# A nanobody against an Acinetobacter RelE/ParE family toxin

Much of this site is made of loops, where exposed backbone and charged side chains lie beside small hydrophobic patches. A binder has to cover the greasy parts while finding partners for the polar groups it takes out of water. The target is a type II toxin-antitoxin system RelE/ParE family toxin from Acinetobacter, and the binder is a 120-residue nanobody.

Target sequence: MPQVILTRNALNDLSRLKVFLQTKNPEAAKEAVITIRSHLKELATTPLAHVPDDERPDFRILIIPFGSSGYKAWYRYKTGEDVVIVSIKHQREDAY

Starting design: DVQLVESGGGLVQAGGSLRLSCAASGFTPGIEVSYWGRQAPGKGREWVSFIRAHTGKFAYASSVKGRFTISRDNAKNTLYLQMNNLKPEDTALYYCAKIYRRSGFNRTSWGQGTQVTVSS

Predicted starting complex, target first:
Amino acid sequence: MPQVILTRNALNDLSRLKVFLQTKNPEAAKEAVITIRSHLKELATTPLAHVPDDERPDFRILIIPFGSSGYKAWYRYKTGEDVVIVSIKHQREDAY
Amino acid sequence: DVQLVESGGGLVQAGGSLRLSCAASGFTPGIEVSYWGRQAPGKGREWVSFIRAHTGKFAYASSVKGRFTISRDNAKNTLYLQMNNLKPEDTALYYCAKIYRRSGFNRTSWGQGTQVTVSS
């Protein structure tokens, strides 16, 4: 089974998302981080399940629901290699 | 939420054909991507083919290119997968999925799947 590896940019994204939400609702911030990490962990078992991004076809998009909105994670994967998370964004941060 | 129900699976001999259907119901506005995936025994899920709704762009996994054809019937709110020249390695649970907008945000729904078994 591949490992799920976060790049420095993805770790920074996760931290930024936590800090933003923590100023409004610390329990929601904790819950959001847990939810994001849980969905990323599932990519170890289903790395091929998600379709390529239209704009960045080298990457796949994982949609992470949370409350009435959610997050997106961009990752790359080749069979026999690890899953690499390159970016994580709240859906309101992007047109998509 | 969008609800998805697959049908059309079954047992078929190698070289044969099947046509899968995926009926969508519930909330259907804002469909952005419709796709088929499969899960072979002992393996993870993988996408097989997709259509992007607003561009009409479609693609196939290399293992099925030239043998499988994705299509849709918007009047019936149904997605199809025509599978020709089936091989034993195509044996899998086939499921459809849709990425759709609800309340301004994207969601993904998955069907339960329909079994396809290809005998040699």

Every structure and effect described here comes from a computer model, not from measurement. Numbering is sequential along each chain and follows no antibody scheme.

At the start, the binder's framework residues Arg45, Glu46 and Trp47, together with Tyr35 and Phe50, lie along the target loop from Leu48 to Pro52. CDR2 meets target Asp54, while CDR3 reaches target Ile63, Ser68, Ser69, Gln91 and Arg92.

## CDR1, CDR2 and the target's Asp54 loop

Trial 1 is Arg52Val, in CDR2, and its predicted affinity is far lower than the starting design's. Binder Arg52 packs against target Asp54, forms a salt bridge with it and hydrogen-bonds to the backbone of target Pro52. Valine lacks the charge and reach for this, and the variant has no reliable modelled placement.

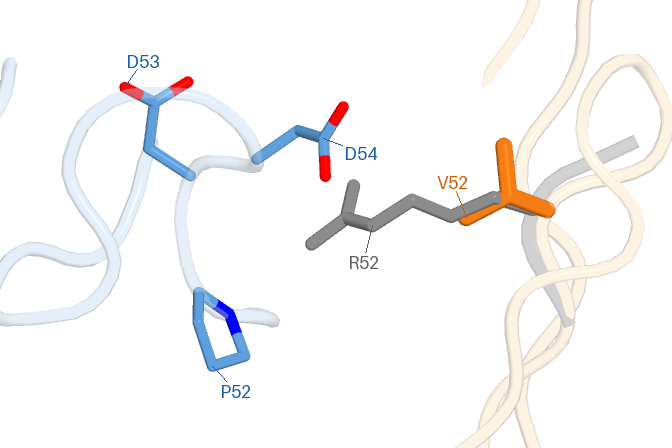
Arg52Val overlaid on the earlier pose by target Pro52, Asp53 and Asp54, with the old side chain gray, the new one orange and the target blue. Here and below, any dashes link polar atoms that lie close in one sampled model; some don't hold up in repeat predictions, and the text doesn't count them.

The Arg52Leu variant of trial 2 is expected to bind far more weakly than the start. No dependable complex emerges. Leucine is longer than valine, but its hydrocarbon presumably cannot replace arginine's polar interactions.

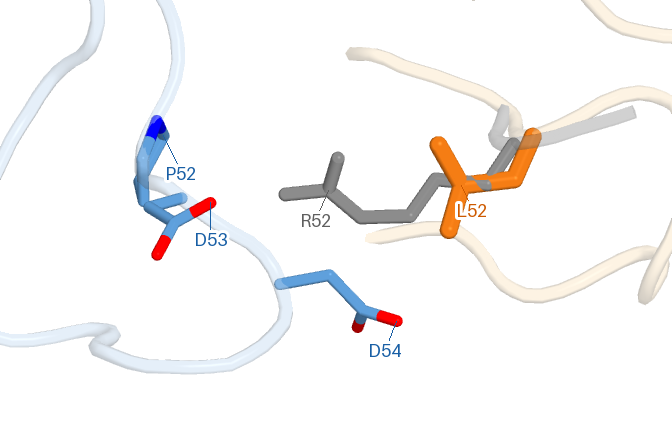
Arg52Leu overlaid on the earlier pose, with target Pro52, Asp53 and Asp54.

In trial 3, the CDR1 change Val33Asp sharply lowers predicted affinity. Binder Val33 has no steady contact to lose and the variant's position is uncertain, so contacts give no explanation. A charge may be poorly tolerated near hydrophobic target Val51.

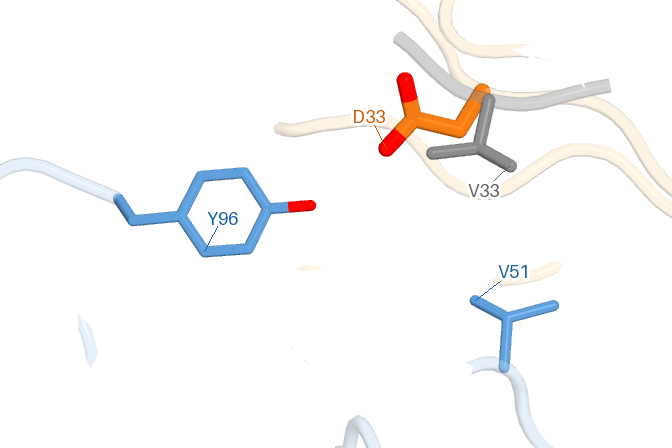
Val33Asp overlaid on the earlier pose, with target Val51 and Tyr96.

With Arg52His, trial 4, computed affinity is far lower than the start's. The binder finds no convincing fit. Histidine can form hydrogen bonds, but it is short and mostly neutral, so probably a poor partner for target Asp54.

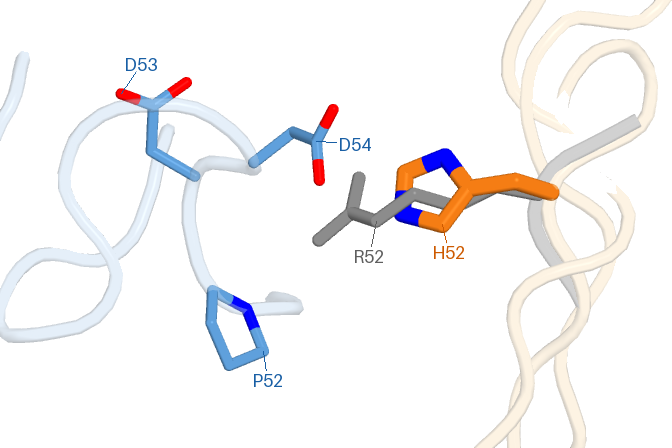
Arg52His overlaid on the earlier pose, with target Pro52, Asp53 and Asp54.

Trial 5, Phe50Trp in CDR2, is predicted to give much weaker binding than the start. Binder Phe50 rests on target Val51 and Pro52. The larger indole may not fit there, though no trustworthy structure is available to check.

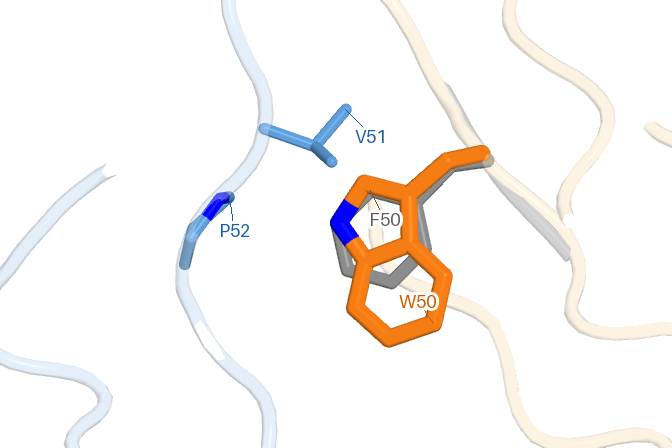
Phe50Trp overlaid on the earlier pose, with target Val51 and Pro52.

## CDR3 around target Ile63 and Gln91, alongside CDR2

In trial 6, Asn106Leu greatly raises predicted affinity and is carried forward. Binder residue 106 keeps its backbone hydrogen bond to target Gln91 and now also packs against target Ile63 and Gln91, while binder Arg107 gains contact with target Pro65. The likely benefit is covering a hydrophobic patch without giving up the polar link.

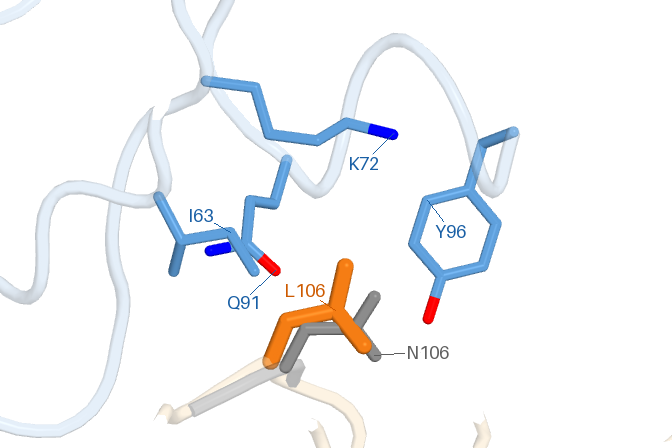
Asn106Leu with target Ile63, Lys72, Gln91 and Tyr96.

For Phe105His, trial 7, modelled affinity is far below that of the best design so far. Binder Phe105 spans target Ser69, His90, Gln91 and Arg92. Histidine touches only target Ser68 and Ser69, bonding to the Ser68 backbone as binder Arg107 loses its own bond there. That seems a poor exchange for the broader packing.

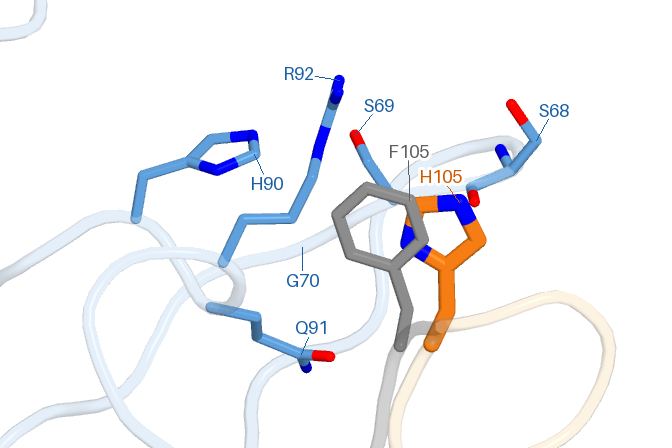
Phe105His with target Ser68 to Gly70 and His90 to Arg92.

The Thr108Tyr variant of trial 8 is expected to bind more weakly than the best design so far. Threonine only grazes target Ile63, whereas tyrosine packs against target His50 and Ile63 and hydrogen-bonds to His50 and the Ile63 backbone. These richer contacts do not explain the decline; accommodating the ring may carry a cost.

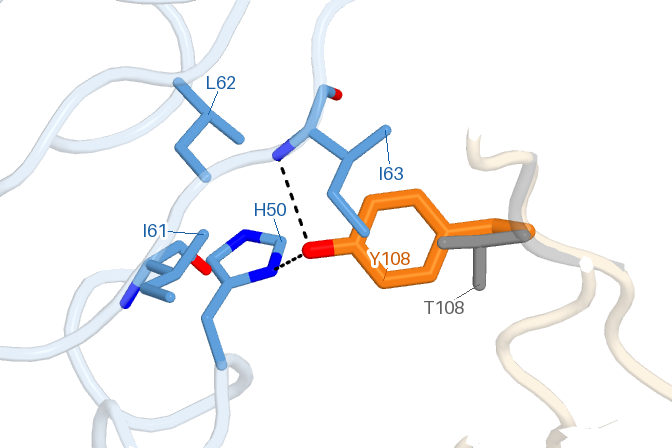
Thr108Tyr with target His50, Ile61, Leu62 and Ile63.

Trial 9 combines Arg52Lys, His54Arg and Phe105Tyr, which together lower predicted affinity steeply. Lysine keeps the salt bridge to target Asp54 but loses the bond to the target Pro52 backbone. Binder Arg54 lacks histidine's faint touch on that aspartate. Tyrosine retains the ring's packing and adds contact with target Ser68 and a hydrogen bond to target Arg92. The lost backbone bond is a plausible cause, but no change is isolated.

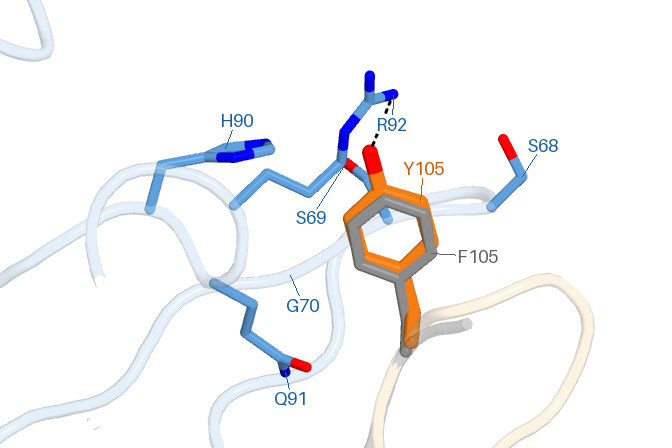
Phe105Tyr with target Ser68 to Gly70 and His90 to Arg92.

With Ile99Leu, trial 10, computed affinity is lower than that of the best design so far. Both isomers lie against target Ile63. Binder Val33 and Trp110 gain contact with target Val51 and His50 respectively, but binder Arg107 loses its packing against target Pro65 and its bonds to the Gly67 and Ser69 backbone. The different branching may shift CDR3.

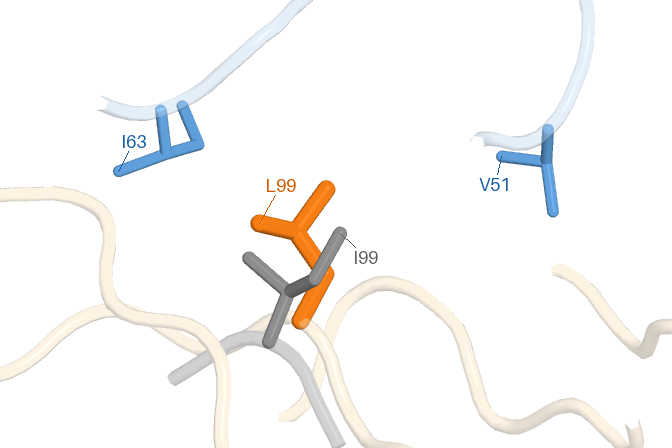
Ile99Leu with target Val51 and Ile63.

Trial 11, Thr108Leu, is predicted to bind more strongly than the best design so far, and the change is kept. Leucine only brushes target His50 and Ile63, while binder Tyr35 gains a hydrogen bond to the target Ala49 backbone. The benefit may be indirect, through how the binder sits.

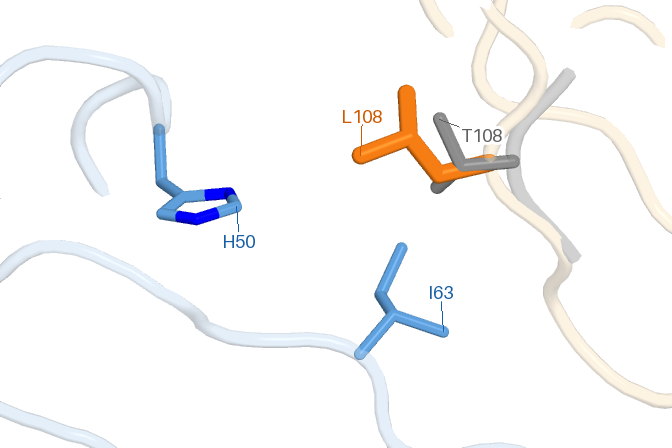
Thr108Leu with target His50 and Ile63.

In trial 12, Arg52Asn, Ile99Glu and Leu106Ile together greatly lower predicted affinity. The complex cannot be modelled with confidence. The changes remove a positive partner for target Asp54, put a charge by target Ile63 and reshape binder residue 106, and any of these could contribute.

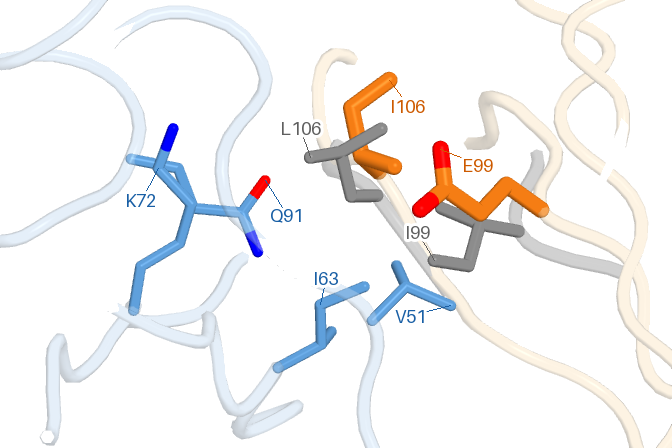
Leu106Ile and Ile99Glu overlaid on the earlier pose, with target Val51, Ile63, Lys72 and Gln91.

For Leu106Val, trial 13, modelled affinity is far below that of the best design so far. Valine keeps the backbone bond to target Gln91 and touches target Ile63 and Tyr96, but no longer packs against Gln91. Binder Tyr35 also loses its bond to target Ala49. Leucine's reach and shape apparently matter as well as its hydrophobicity.

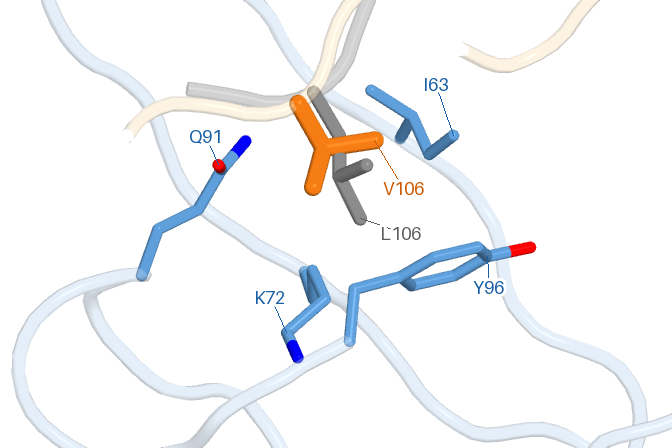
Leu106Val with target Ile63, Lys72, Gln91 and Tyr96.

The Leu108Ile variant of trial 14 is expected to bind more weakly than the best design so far. Leucine's light contact with target His50 and Ile63 disappears. Isoleucine, like threonine, branches next to the backbone, which may suit this position less well.

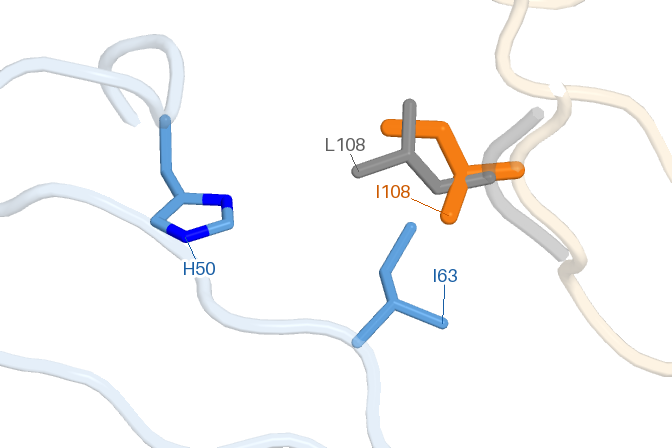
Leu108Ile with target His50 and Ile63.

In trial 15, Arg52Thr sharply lowers predicted affinity. Threonine scarcely reaches target Asp54, so the salt bridge goes, as do the bond to target Pro52 and binder Tyr35's bond to target Ala49. This again suggests a need for both length and charge.

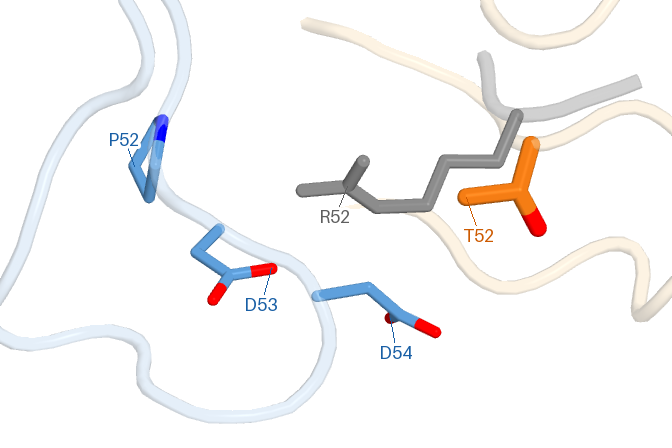
Arg52Thr with target Pro52, Asp53 and Asp54.

## The rim, the target's Val51 patch and CDR3

Trial 16 combines Pro29Gly in CDR1 with His54Arg and Phe58Ile in CDR2, and computed affinity is higher than that of the best design so far. All three are carried forward. None of these positions contacts the target steadily before or after, so contacts leave the gain unexplained. Altered loop shape or charge could contribute, but no single change can take the credit.

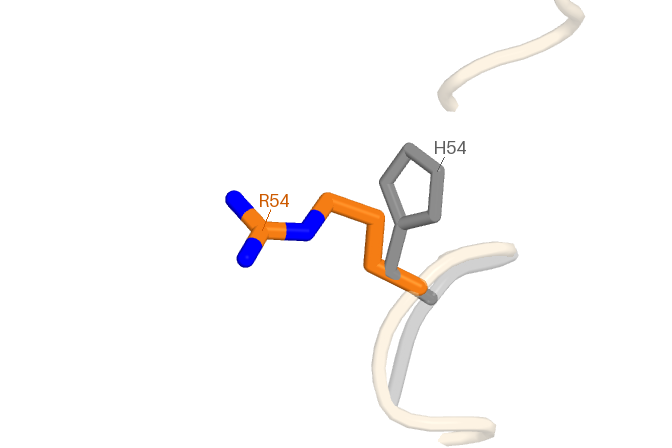
His54Arg, with no target residue close enough to be drawn.

Trial 17, with Tyr35Trp, Phe50Arg and Phe105Leu, is predicted to bind far more weakly than the best design so far. Binder residues 35 and 50 still touch target Val51, but tryptophan loses the bond to target Ala49, and arginine trades packing against target Pro52 for a salt bridge with Asp54. Leucine gives up target Ser68 and Gln91. Binder Arg45, Glu46 and Arg107 also lose contacts, suggesting a widespread loosening that cannot be assigned to one change.

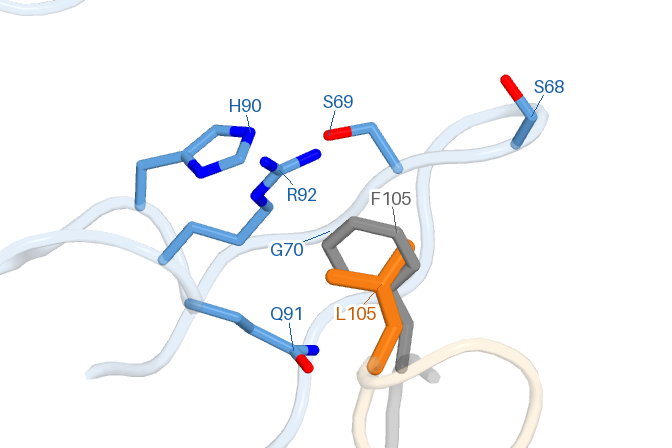
Phe105Leu with target Ser68 to Gly70 and His90 to Arg92.

In trial 18, the CDR1 change Tyr35Ile leaves predicted affinity about unchanged, and tyrosine stays. Isoleucine still covers target Val51. Binder residues 35 and 45 lose their bonds to target Ala49, while binder Trp47 and Arg107 gain bonds to the backbone of target His50 and Ser68 respectively. These exchanges may roughly cancel.

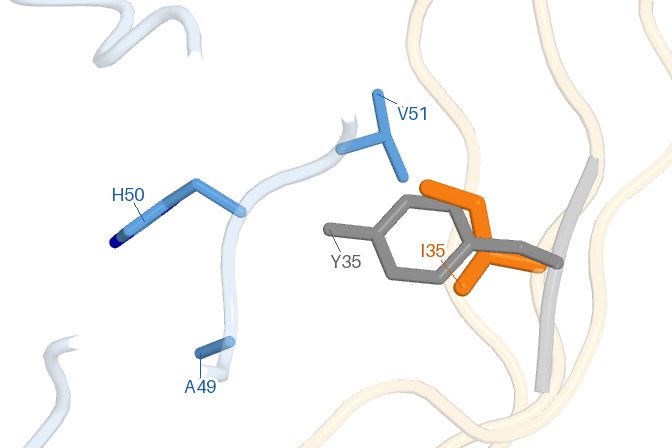
Tyr35Ile with target Ala49, His50 and Val51.

With Phe105Leu, Leu106Gln and Leu108Thr, trial 19, modelled affinity is far below that of the best design so far. Binder Leu105 loses target Ser68, and binder Thr108 skims target Ile63 instead of His50. Glutamine keeps leucine's contacts and adds packing and a hydrogen bond with target Lys72, but binder Arg101 now lies near that like charge. Binder Lys57 gains packing against target Asp54, while binder Trp47 and Ile99 come off target Val51 and Ile63. Repulsion and lost hydrophobic contact probably outweigh the additions, though the changes cannot be separated.

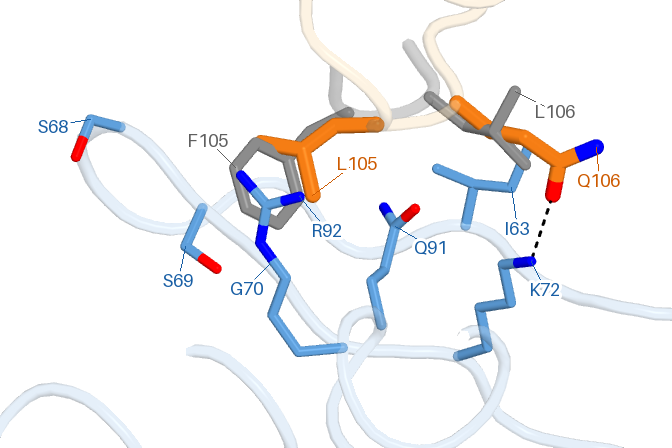
Phe105Leu and Leu106Gln with target Ile63, Ser68 to Gly70, Lys72, Gln91 and Arg92.

## The whole interface

The best design overall is that of trial 16, carrying Pro29Gly, His54Arg, Phe58Ile, Asn106Leu and Thr108Leu. Its interface is modelled with confidence, and its predicted binding is far stronger than the start's.

Final design: DVQLVESGGGLVQAGGSLRLSCAASGFTGGIEVSYWGRQAPGKGREWVSFIRARTGKIAYASSVKGRFTISRDNAKNTLYLQMNNLKPEDTALYYCAKIYRRSGFLRLSWGQGTQVTVSS

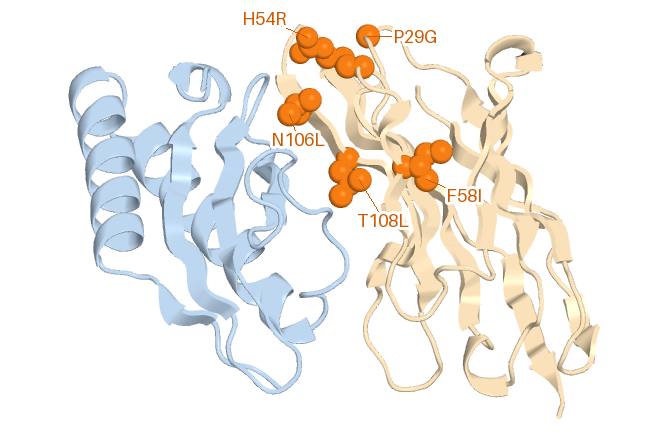
The final complex, with the target pale blue, the binder pale orange and side chains that differ from the start as orange spheres.

Along the target loop from Leu48 to Asp54, the predictions favor arginine at binder position 52, reaching both the acid and the backbone, and phenylalanine at 50 over the hydrophobic patch. Binder position 35 accepts tyrosine or isoleucine against target Val51. Binder Arg45, Glu46, Trp47, Lys57 and Arg107 also form part of the modelled interface, although no trial varies them.

In CDR3, the predictions favor Ile99 and Leu106 against target Ile63, Phe105 between the target's Ser69 loop and Gln91, and a lightly touching Leu108. Binder Gly29, Arg54 and Ile58 are supported only as a set.

The predictions argue against short or neutral residues at binder position 52, aspartate at 33, tryptophan at 50, histidine at 105 and tyrosine at 108. Even swaps between similar aliphatic side chains at 99, 106 and 108 fare worse, and added hydrogen bonds alone are a poor guide to predicted affinity at this site.